# Shaping an antibody against a CoA-binding domain

Our target is a CoA-binding domain-containing protein, or possibly just one domain of it.

Target sequence: MSILVNKFSKIIVQGFTGKEGSFHSKKMISYGTPIIGGVTPGKGGKTHLGKPVFNTVEEAVKKLNANVSIIFVPPMFAYDAIIESIDSGIKIIVCITEGIPISDMLKIKNYINFKKK

The binder is an antibody Fv, made of heavy and light variable domains.

Starting sequences: VH: DVQLQESGPSLVKPSQTLSLTCSVTGDSSKVYYWSWIRKFPGNRLEYMGYVGYKGYTRYNPSLKSRISITRDTSKNQYYLDLNSVTTEDTATYYCANQEGEYWGQGTLVTVSA VL: DIVLTQSPATLSVTPGNSVSLSCRASQSVHYNLHWYQQKSHESPRLLIKYADTRLSGIPSRFRGRGRGTRFRLSINSVETEDFGMYFCQQAQRFPATFGGGTKLEIK

Here is the predicted structure of the unmutated complex.
């Protein structure tokens, strides 16, 4: 599968408890993808699909050493989700959210360039 | 269960700043994006913007730099400031959570001299 | 901004009959389309999220369907408490936008 980074990846899902996040996470877990947890603000401390849920990406990085984030956050909020992962030190961000506006992607690119400095 | 309630003045003069508070009570863990929506006379709804759990904000470009949404998480209160109002800003203002499952009762704000 | 066009603007119905409300988007919103009911002097009430998912406590006579640019809300056997305004809302692209509404009224 093109979304399998490798068996050593520590993958979290942003939007984990949502409709898309639940559906695709269940399929990925069944395939053997190493999903170790998820992020849904306000649902931290709960378990979903047998995995811990956190309020923030930073918590997931600290507790689980997450290094990959897969984005299933609704499109309207995807910009914020990507910025949060960058700020938390996620190495690889896989954005599956369809229809992110070009203006939001340009803002994200500029933010990444700023952080490199 | 979660309850949202708007508070603030019902009358604001043109050119002033409209300031509203949304108070959240009950299970606040169900509200992690706080939105402001307004309904104009004639049933037109406009999404104004939001503030997220980490403090990130997004504002409707139609409001440009006039809008500010802030929060005080220790008080579970969320604030709307709309600068330089005109009579066109007369509307019922609502706060709501991210998916619109919980709405405040709404507060009518009239902008008039 | 994505424009949502609702039709008809007004729908008169006798209780017990079934109706269907339409919402068309100016561009694809996938299934990020929500339906609200608003009665006089009340806040909007979310009925259907993500095109087809009823919220807890919403009667099964309310059904949503659609994907992309065309969406419908069906109400089977309309009851007297169902009269009021119905709005669709897209959440695909910021800012979220709302349709102009359909008024459901007694015939």
């Amino acid at each position: 599968m093109s979304i399998l980074v490798n068996k050593f990846s520590k993958i979290i899902v942003q939007g984990f408890t949502g409709k898309e996040g639940s559906f695709h996470s269940k399929k990925m877990i069944s395939y053997g993808t190493p999903i170790i947890g998820g992020v849904t603000p306000g649902k931290g401390g709960k378990t979903h699909l047998g995995k811990p849920v956190f309020n923030t990406v930073e918590e997931a990085v600290k507790k689980l050493n997450a290094n990959v984030s897969i984005i299933f956050v609704p499109p309207m909020f995807a910009y914020d989700a990507i910025i949060e992962s960058i700020d938390s030190g996620i190495k690889i961000i896989v954005c599956i959210t369809e229809g992110i506006p070009i203006s939001d992607m340009l803002k994200i690119k500029n933010y990444i360039n700023f952080k490199k400095k | 269960d979660v309850q949202l309630q708007e508070s603030g003045p019902s009358l604001v003069k043109p050119s002033q700043t409209l300031s509203l508070t949304c108070s959240v009570t009950g299970d606040s863990s169900k509200v992690y994006y706080w939105s402001w929506i307004r309904k104009f006379p004639g049933n037109r709804l406009e999404y104004m913007g939001y503030v997220g759990y980490k403090g990130y904000t997004r504002y409707n470009p139609s409001l440009k730099s006039r809008i500010s949404i802030t929060r005080d998480t220790s008080k579970n209160q969320y604030y709307l400031d709309l600068n330089s109002v005109t009579t066109e800003d007369t509307a019922t203002y609502y706060c709501a959570n991210q998916e619109g499952e919980y709405w405040g009762q709404g507060t009518l704000v009239t902008v008039s001299a | 901004d994505i424009v949502l066009t609702q039709s008809p603007a007004t729908l008169s119905v006798t209780p017990g009959n079934s109706v269907s409300l339409s919402c068309r988007a100016s561009q694809s919103v996938h299934y990020n389309l929500h339906w609200y009911q608003q009665k006089s002097h009340e806040s909007p009430r979310l009925l259907i999220k993500y095109a087809d998912t009823r919220l807890s406590g919403i009667p099964s006579r309310f059904r949503g369907r659609g994907r992309g640019t065309r969406f419908r809300l069906s109400i089977n056997s309309v009851e007297t408490e169902d009269f009021g305004m119905y709005f669709c809302q897209q959440a695909q692209r910021f800012p979220a936008t709302f349709g102009g509404g359909t008024k459901l009224e007694i015939k």

The site spans loops bearing Pro41, Pro75, Met76 and Phe77, and helices bearing Lys19 and the acidic Asp80, Glu84 and Asp87. Target residues have no prefix, while antibody residues take H: or L: and are numbered sequentially along each chain. Every structure here is modelled, so every effect on binding is a prediction rather than a measurement. Each design mutates the template, the best sequence so far, and is judged against it.

## H:Y50R

H:Tyr50, in CDR-H2, rests against Phe77 and Asp80 and hydrogen-bonds to the latter. How does arginine compare? Predicted binding is roughly level, so the template stays.

Arginine keeps the Phe77 contact, forms a salt bridge with Asp80 and hydrogen-bonds to the Met76 backbone. However, L:Gln92 loses its bond to the Glu98 backbone and H:Tyr56 leaves Asp80, which may cancel the gains.

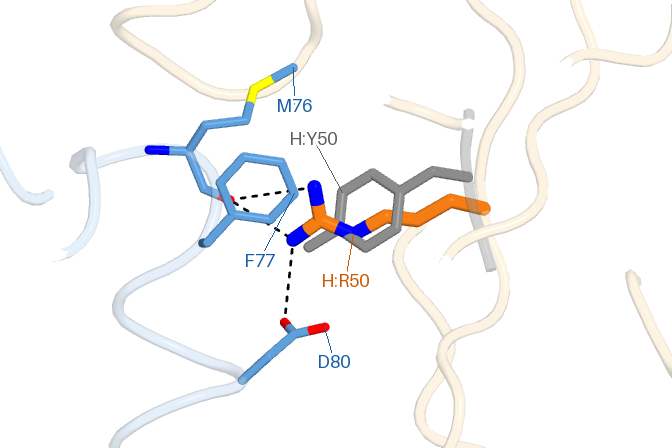
H:Y50R with Met76, Phe77 and Asp80, showing the old side chain in gray, the new in orange and target residues in blue. The close-ups each come from a single predicted structure, whose polar contacts are dashed; the text goes by what most predictions agree on, which may be fewer bonds.

## L:F94L

L:Phe94, in CDR-L3, lies against Met76. Does leucine improve the binder? Apparently not: predicted binding is about the same, and we keep phenylalanine.

Leucine also meets Met76, although some contacts elsewhere lapse, including the H:Tyr50 bond to Asp80. The methionine seems content with either hydrophobic partner.

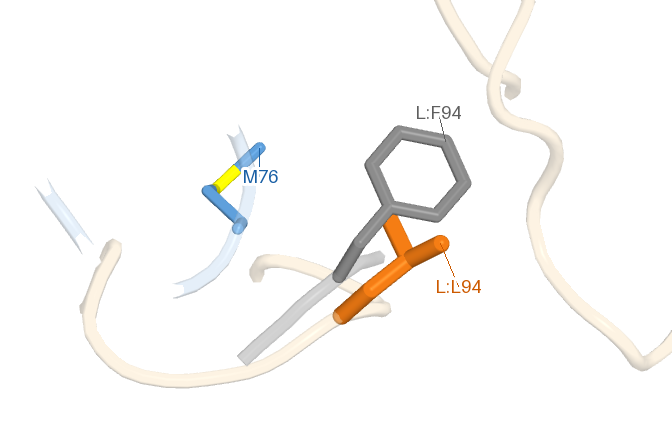
L:F94L beside Met76.

## H:Y56H

H:Tyr56, in CDR-H2, touches Asp80 and Ile83 and hydrogen-bonds to Asp87. Does histidine enhance binding? No, the prediction is essentially unaltered, and tyrosine remains.

The pose shifts. Histidine lies against Tyr79 and Asp80 and bonds to Asp80, while H:Tyr53 moves from Pro41 to Ile83 and Asp87. One arrangement appears to be traded for a comparable one.

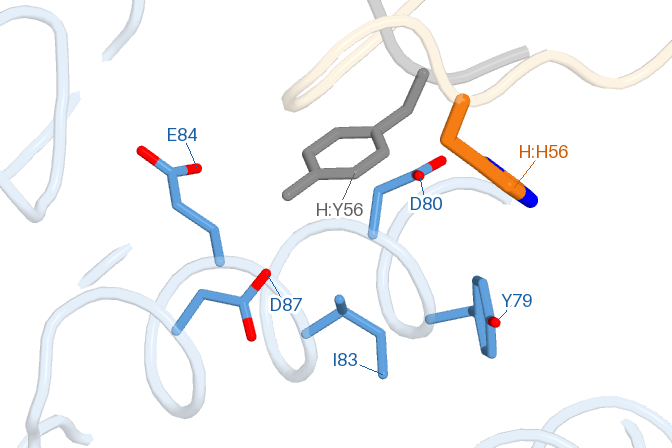
H:Y56H with Tyr79, Asp80, Ile83, Glu84 and Asp87.

## H:Y50V

Would valine, replacing the H:Tyr50 ring that meets Phe77 and Asp80, make a stronger or weaker candidate? Weaker, the prediction says, so we set it aside.

The model finds no reliable pose, leaving no new contacts to interpret. Valine is short and its side chain cannot hydrogen-bond, so it plausibly serves neither partner.

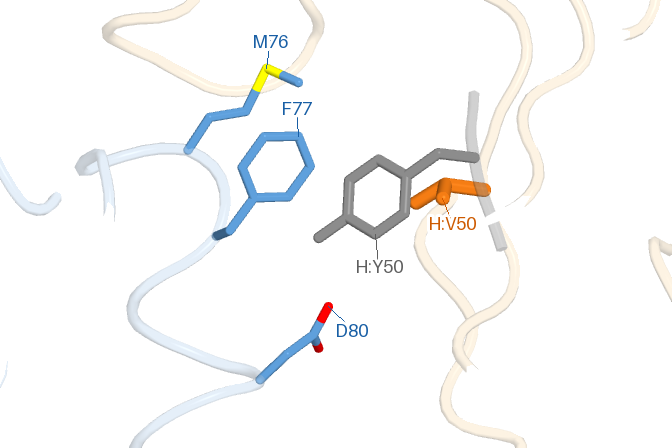
H:Y50V with Met76, Phe77 and Asp80.

## H:Y50H

Now histidine replaces H:Tyr50 opposite Phe77 and Asp80. Where does this design stand? Ahead in predicted binding, and it becomes the template.

Histidine retains the Phe77 contact and the Asp80 hydrogen bond, but no longer presses against the aspartate. H:Arg58 settles onto Tyr79 and Asp80, while H:Tyr56 leaves Asp80. Perhaps the smaller ring does tyrosine's essential work while making room for the arginine.

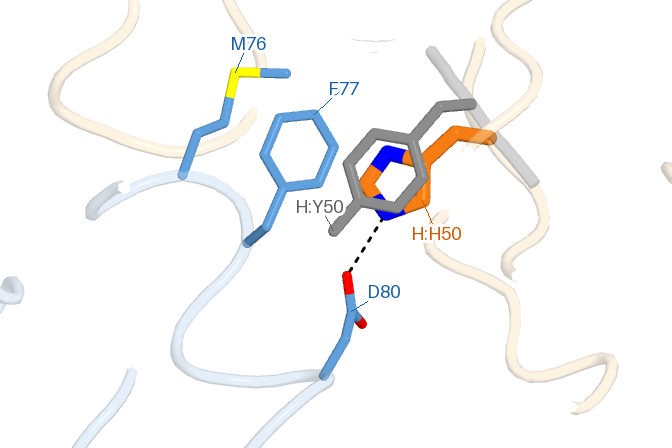
H:Y50H with Met76, Phe77 and Asp80.

## H:Y32F

H:Tyr32, in CDR-H1, sits against Pro41. Is the binder improved by phenylalanine? It appears so: predicted binding strengthens, and H:Y32F joins H:Y50H in the template.

The ring still sits on Pro41, so the contacts do not explain the gain. Removing a hydroxyl with no target partner may lower the cost of shedding water there.

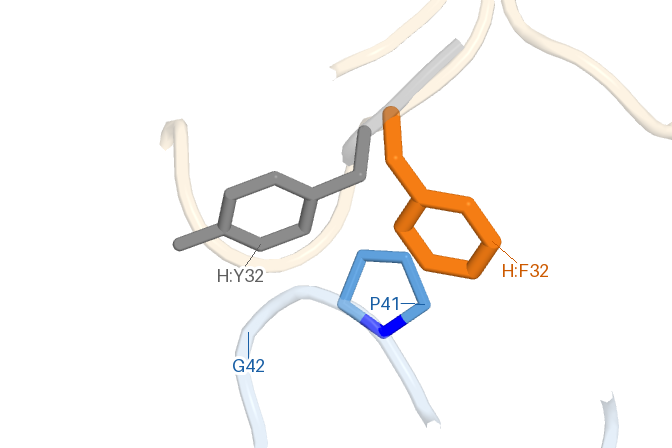
H:Y32F with Pro41 and Gly42.

## L:A91L

L:Ala91, in CDR-L3, only grazes Pro75 and Met76. Does leucine enhance binding? No, it is predicted to reduce it, and alanine stays.

Leucine does make proper contact with Met76, so the contacts alone cannot account for the decline. The space may be too tight to hold a branched side chain comfortably.

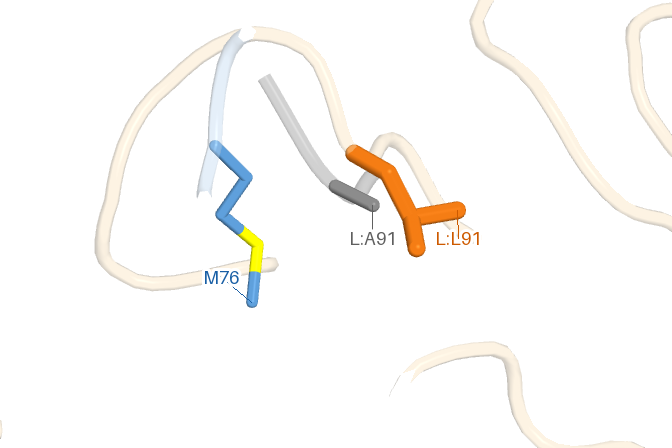
L:A91L beside Met76.

## H:H50Y

H:His50 touches Phe77 and bonds to Asp80. With H:Phe32 now present, would restoring tyrosine give a stronger or weaker candidate? Weaker, by prediction, so histidine is retained.

Tyrosine keeps those interactions and presses on Asp80 again, while H:Arg58 loses Tyr79 and Asp80. This mirrors the forward mutation and supports the idea that the compact ring accommodates its neighbour.

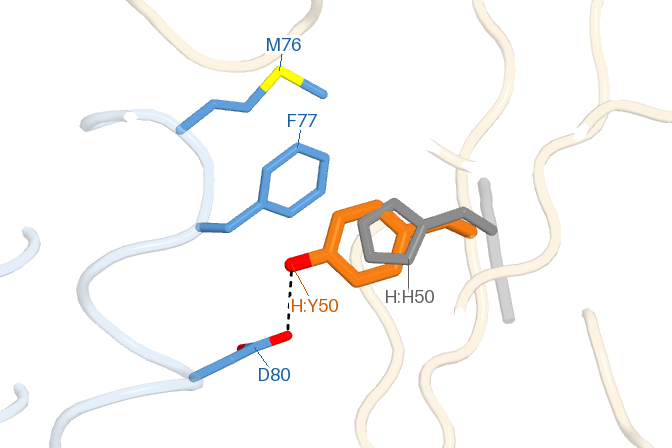
H:H50Y with Met76, Phe77 and Asp80.

## H:Y33T

H:Tyr33, in CDR-H1, lies against Phe77 and Asp80 in the template. How does threonine measure up? It falls behind in predicted binding and is dropped.

Threonine makes no lasting target contact. H:Val31 gains Asn55 and Thr56, but H:Tyr53 loses Pro41 and H:Lys54 loses Thr56 and Glu84. The large ring probably supplies reach and helps seat the neighbouring loop.

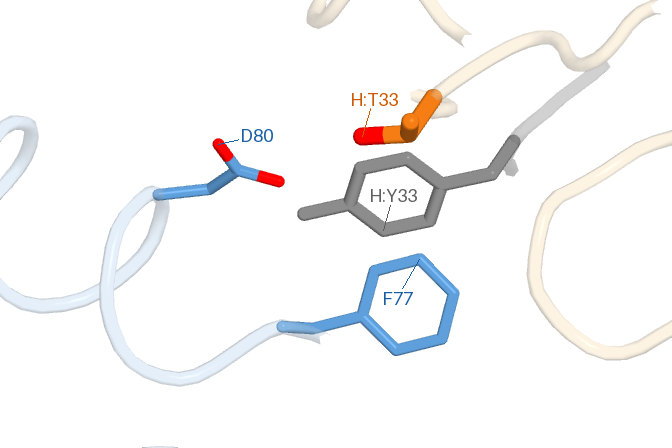
H:Y33T with Phe77 and Asp80.

## L:T53E

L:Thr53, in CDR-L2, has no consistent contact with the target. Does glutamate improve the binder? The prediction says it does, and L:T53E enters the template beside H:Y32F/H:Y50H.

Glutamate forms a salt bridge with Lys19, which L:Asp52 engaged in the starting design. Its length and negative charge likely turn an idle position into a well-placed partner for the lysine.

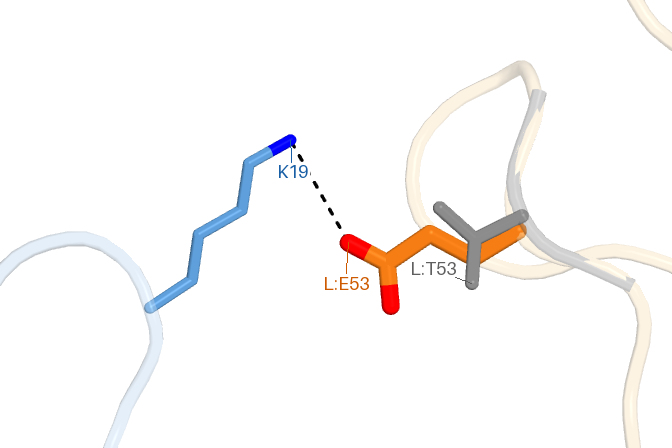
L:T53E beside Lys19, with the old binder superimposed on the new pose.

## L:A91L with L:Glu53 present

L:Ala91 still just brushes Pro75 and Met76. Does leucine enhance binding in this template? No, predicted binding falls sharply, and we keep alanine.

Leucine again meets Met76, while H:Phe32 gains Gly42 and Asn55, and L:Tyr50 gains Pro74. These added contacts do not explain the loss. A decline in both backgrounds suggests that this position has little room to spare.

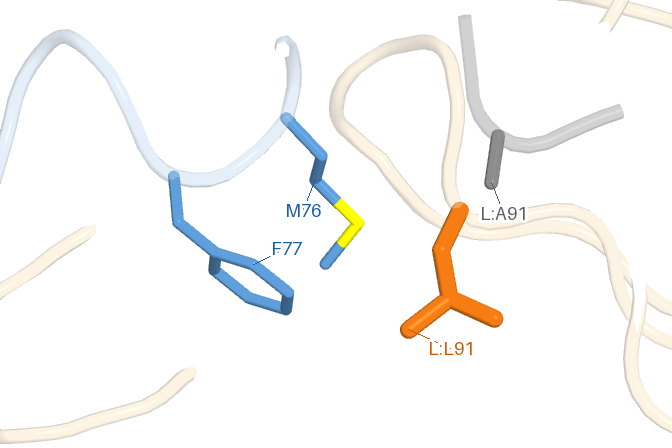
L:A91L with Met76 and Phe77.

## H:Q98K

H:Gln98, in CDR-H3, rests on Phe77. Would lysine make a stronger or weaker candidate? Much weaker, the model suggests, so glutamine stays.

Lysine still touches Phe77, and L:Asp52 gains a salt bridge with Lys19. But H:Tyr53 loses Pro41 and its bond to Glu84, and H:Lys54 also leaves Glu84. A positive charge with no acidic target partner may be costly to bury here.

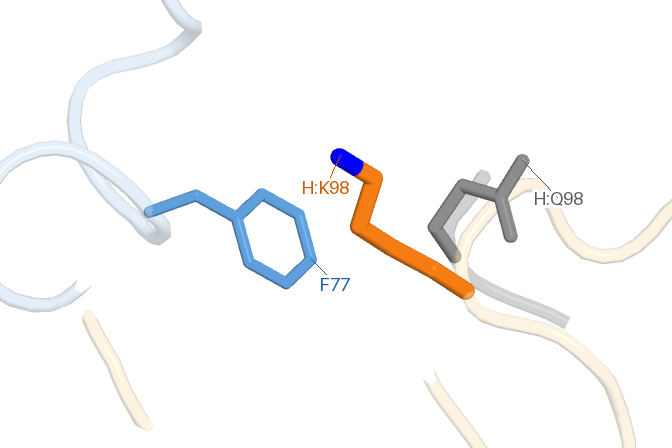
H:Q98K beside Phe77.

## H:Y56R

H:Tyr56 now lies along Ile83 and Glu84, still bonded to Asp87. How does arginine compare? It is predicted to trail far behind and is not kept.

Arginine touches Ile83, forms a salt bridge with Asp87 and bonds to Tyr111. Meanwhile H:Tyr33 loses Phe77, and H:Tyr53 trades Pro41 and its Glu84 bond for bonds to Glu58 and Ser88. Since histidine was tolerated earlier, a ring may suit this position better than a long, charged chain.

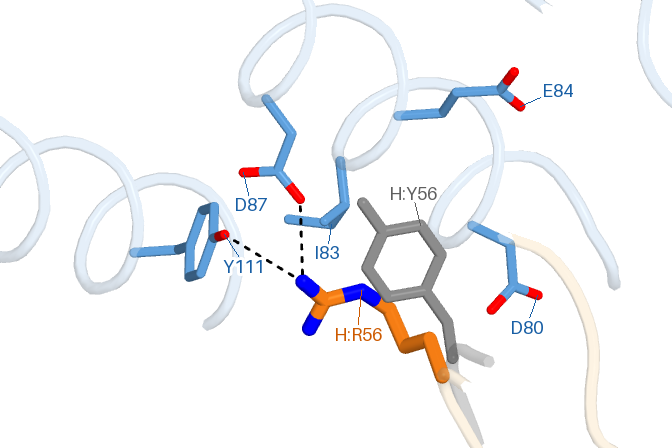
H:Y56R with Asp80, Ile83, Glu84, Asp87 and Tyr111.

## H:H50F

H:His50 pairs contact on Phe77 with a bond to Asp80. Is the binder improved by phenylalanine? It appears not: predicted binding worsens greatly, and histidine remains.

Phenylalanine keeps Phe77 but cannot hydrogen-bond to Asp80. H:Tyr33 also loses Phe77, and H:Arg58 loses Tyr79. Histidine, tyrosine and arginine all offer the aspartate a donor, whereas valine and phenylalanine do not, so that polar link probably matters.

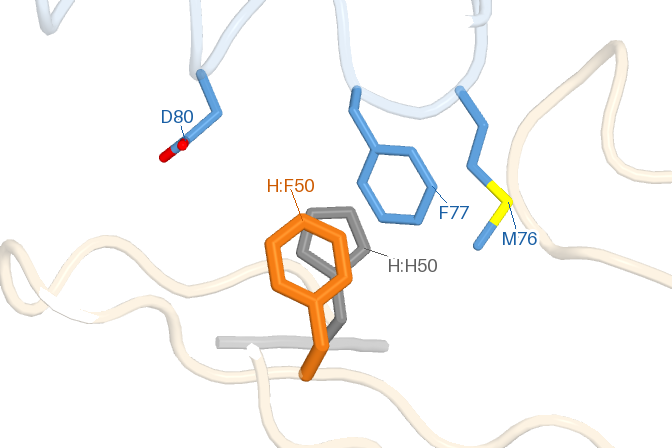
H:H50F with Met76, Phe77 and Asp80.

## H:Y33S

Does serine enhance binding in place of H:Tyr33, the ring against Phe77 and Asp80? No, it greatly reduces predicted binding, and tyrosine stays.

Like threonine, serine finds no stable hold on the target. H:Tyr53 also loses Glu84, and L:Asn32 loses Pro75. A hydroxyl on a short side chain seems no substitute for the ring.

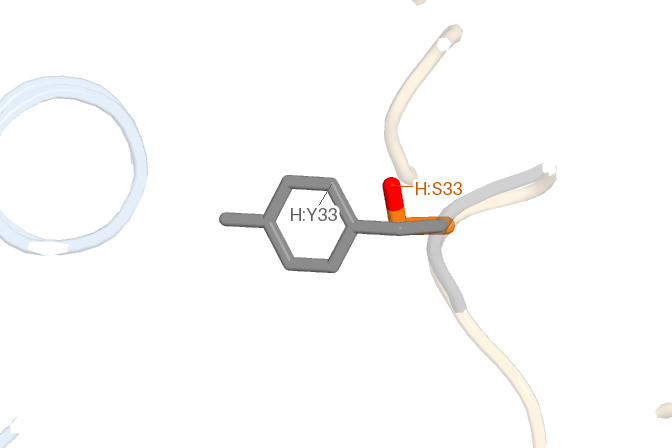
H:Y33S, with the old binder superimposed on the new pose and no target residue near enough to draw.

## What this target asks of a binder

The best design is H:Y32F/H:Y50H/L:T53E. It is predicted to bind far better than the start, with moderate confidence in the modelled interface.

Final sequences: VH: DVQLQESGPSLVKPSQTLSLTCSVTGDSSKVFYWSWIRKFPGNRLEYMGHVGYKGYTRYNPSLKSRISITRDTSKNQYYLDLNSVTTEDTATYYCANQEGEYWGQGTLVTVSA VL: DIVLTQSPATLSVTPGNSVSLSCRASQSVHYNLHWYQQKSHESPRLLIKYADERLSGIPSRFRGRGRGTRFRLSINSVETEDFGMYFCQQAQRFPATFGGGTKLEIK

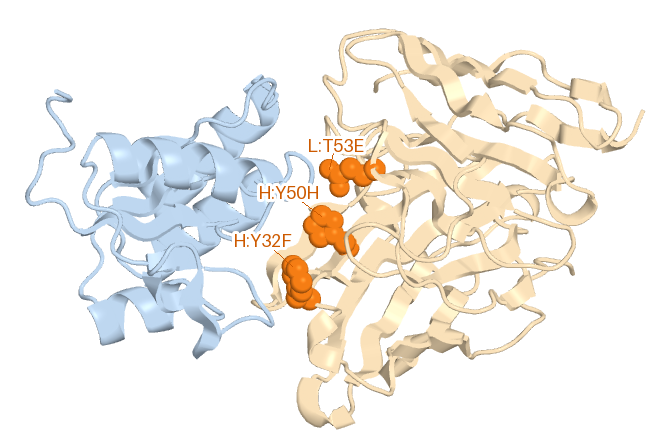
The whole final complex, with the target pale blue, the binder pale orange and side chains that differ from the start as orange spheres.

Around Phe77 and Asp80, the predictions favor a large ring at H:Tyr33, a compact hydrogen-bond donor at H:His50, and neutral H:Gln98 over lysine. They favor phenylalanine at H:32 against Pro41, a polar ring at H:56 along the acidic helix, and glutamate at L:53 facing Lys19.

Met76 is surrounded by H:Tyr47, L:Phe94 and L:Ala96, with leucine tolerated at L:94. H:Tyr53 bonds to Glu84, while H:Lys54 and H:Arg58 form salt bridges with Glu58 and Asp104, although none of those three was varied.

The predictions discourage small residues at H:33, nonpolar ones at H:50, leucine's bulk at L:91, and positive charge at H:56 or H:98. On this surface, a new contact or salt bridge seems to help only when it fits comfortably with the rest of the interface.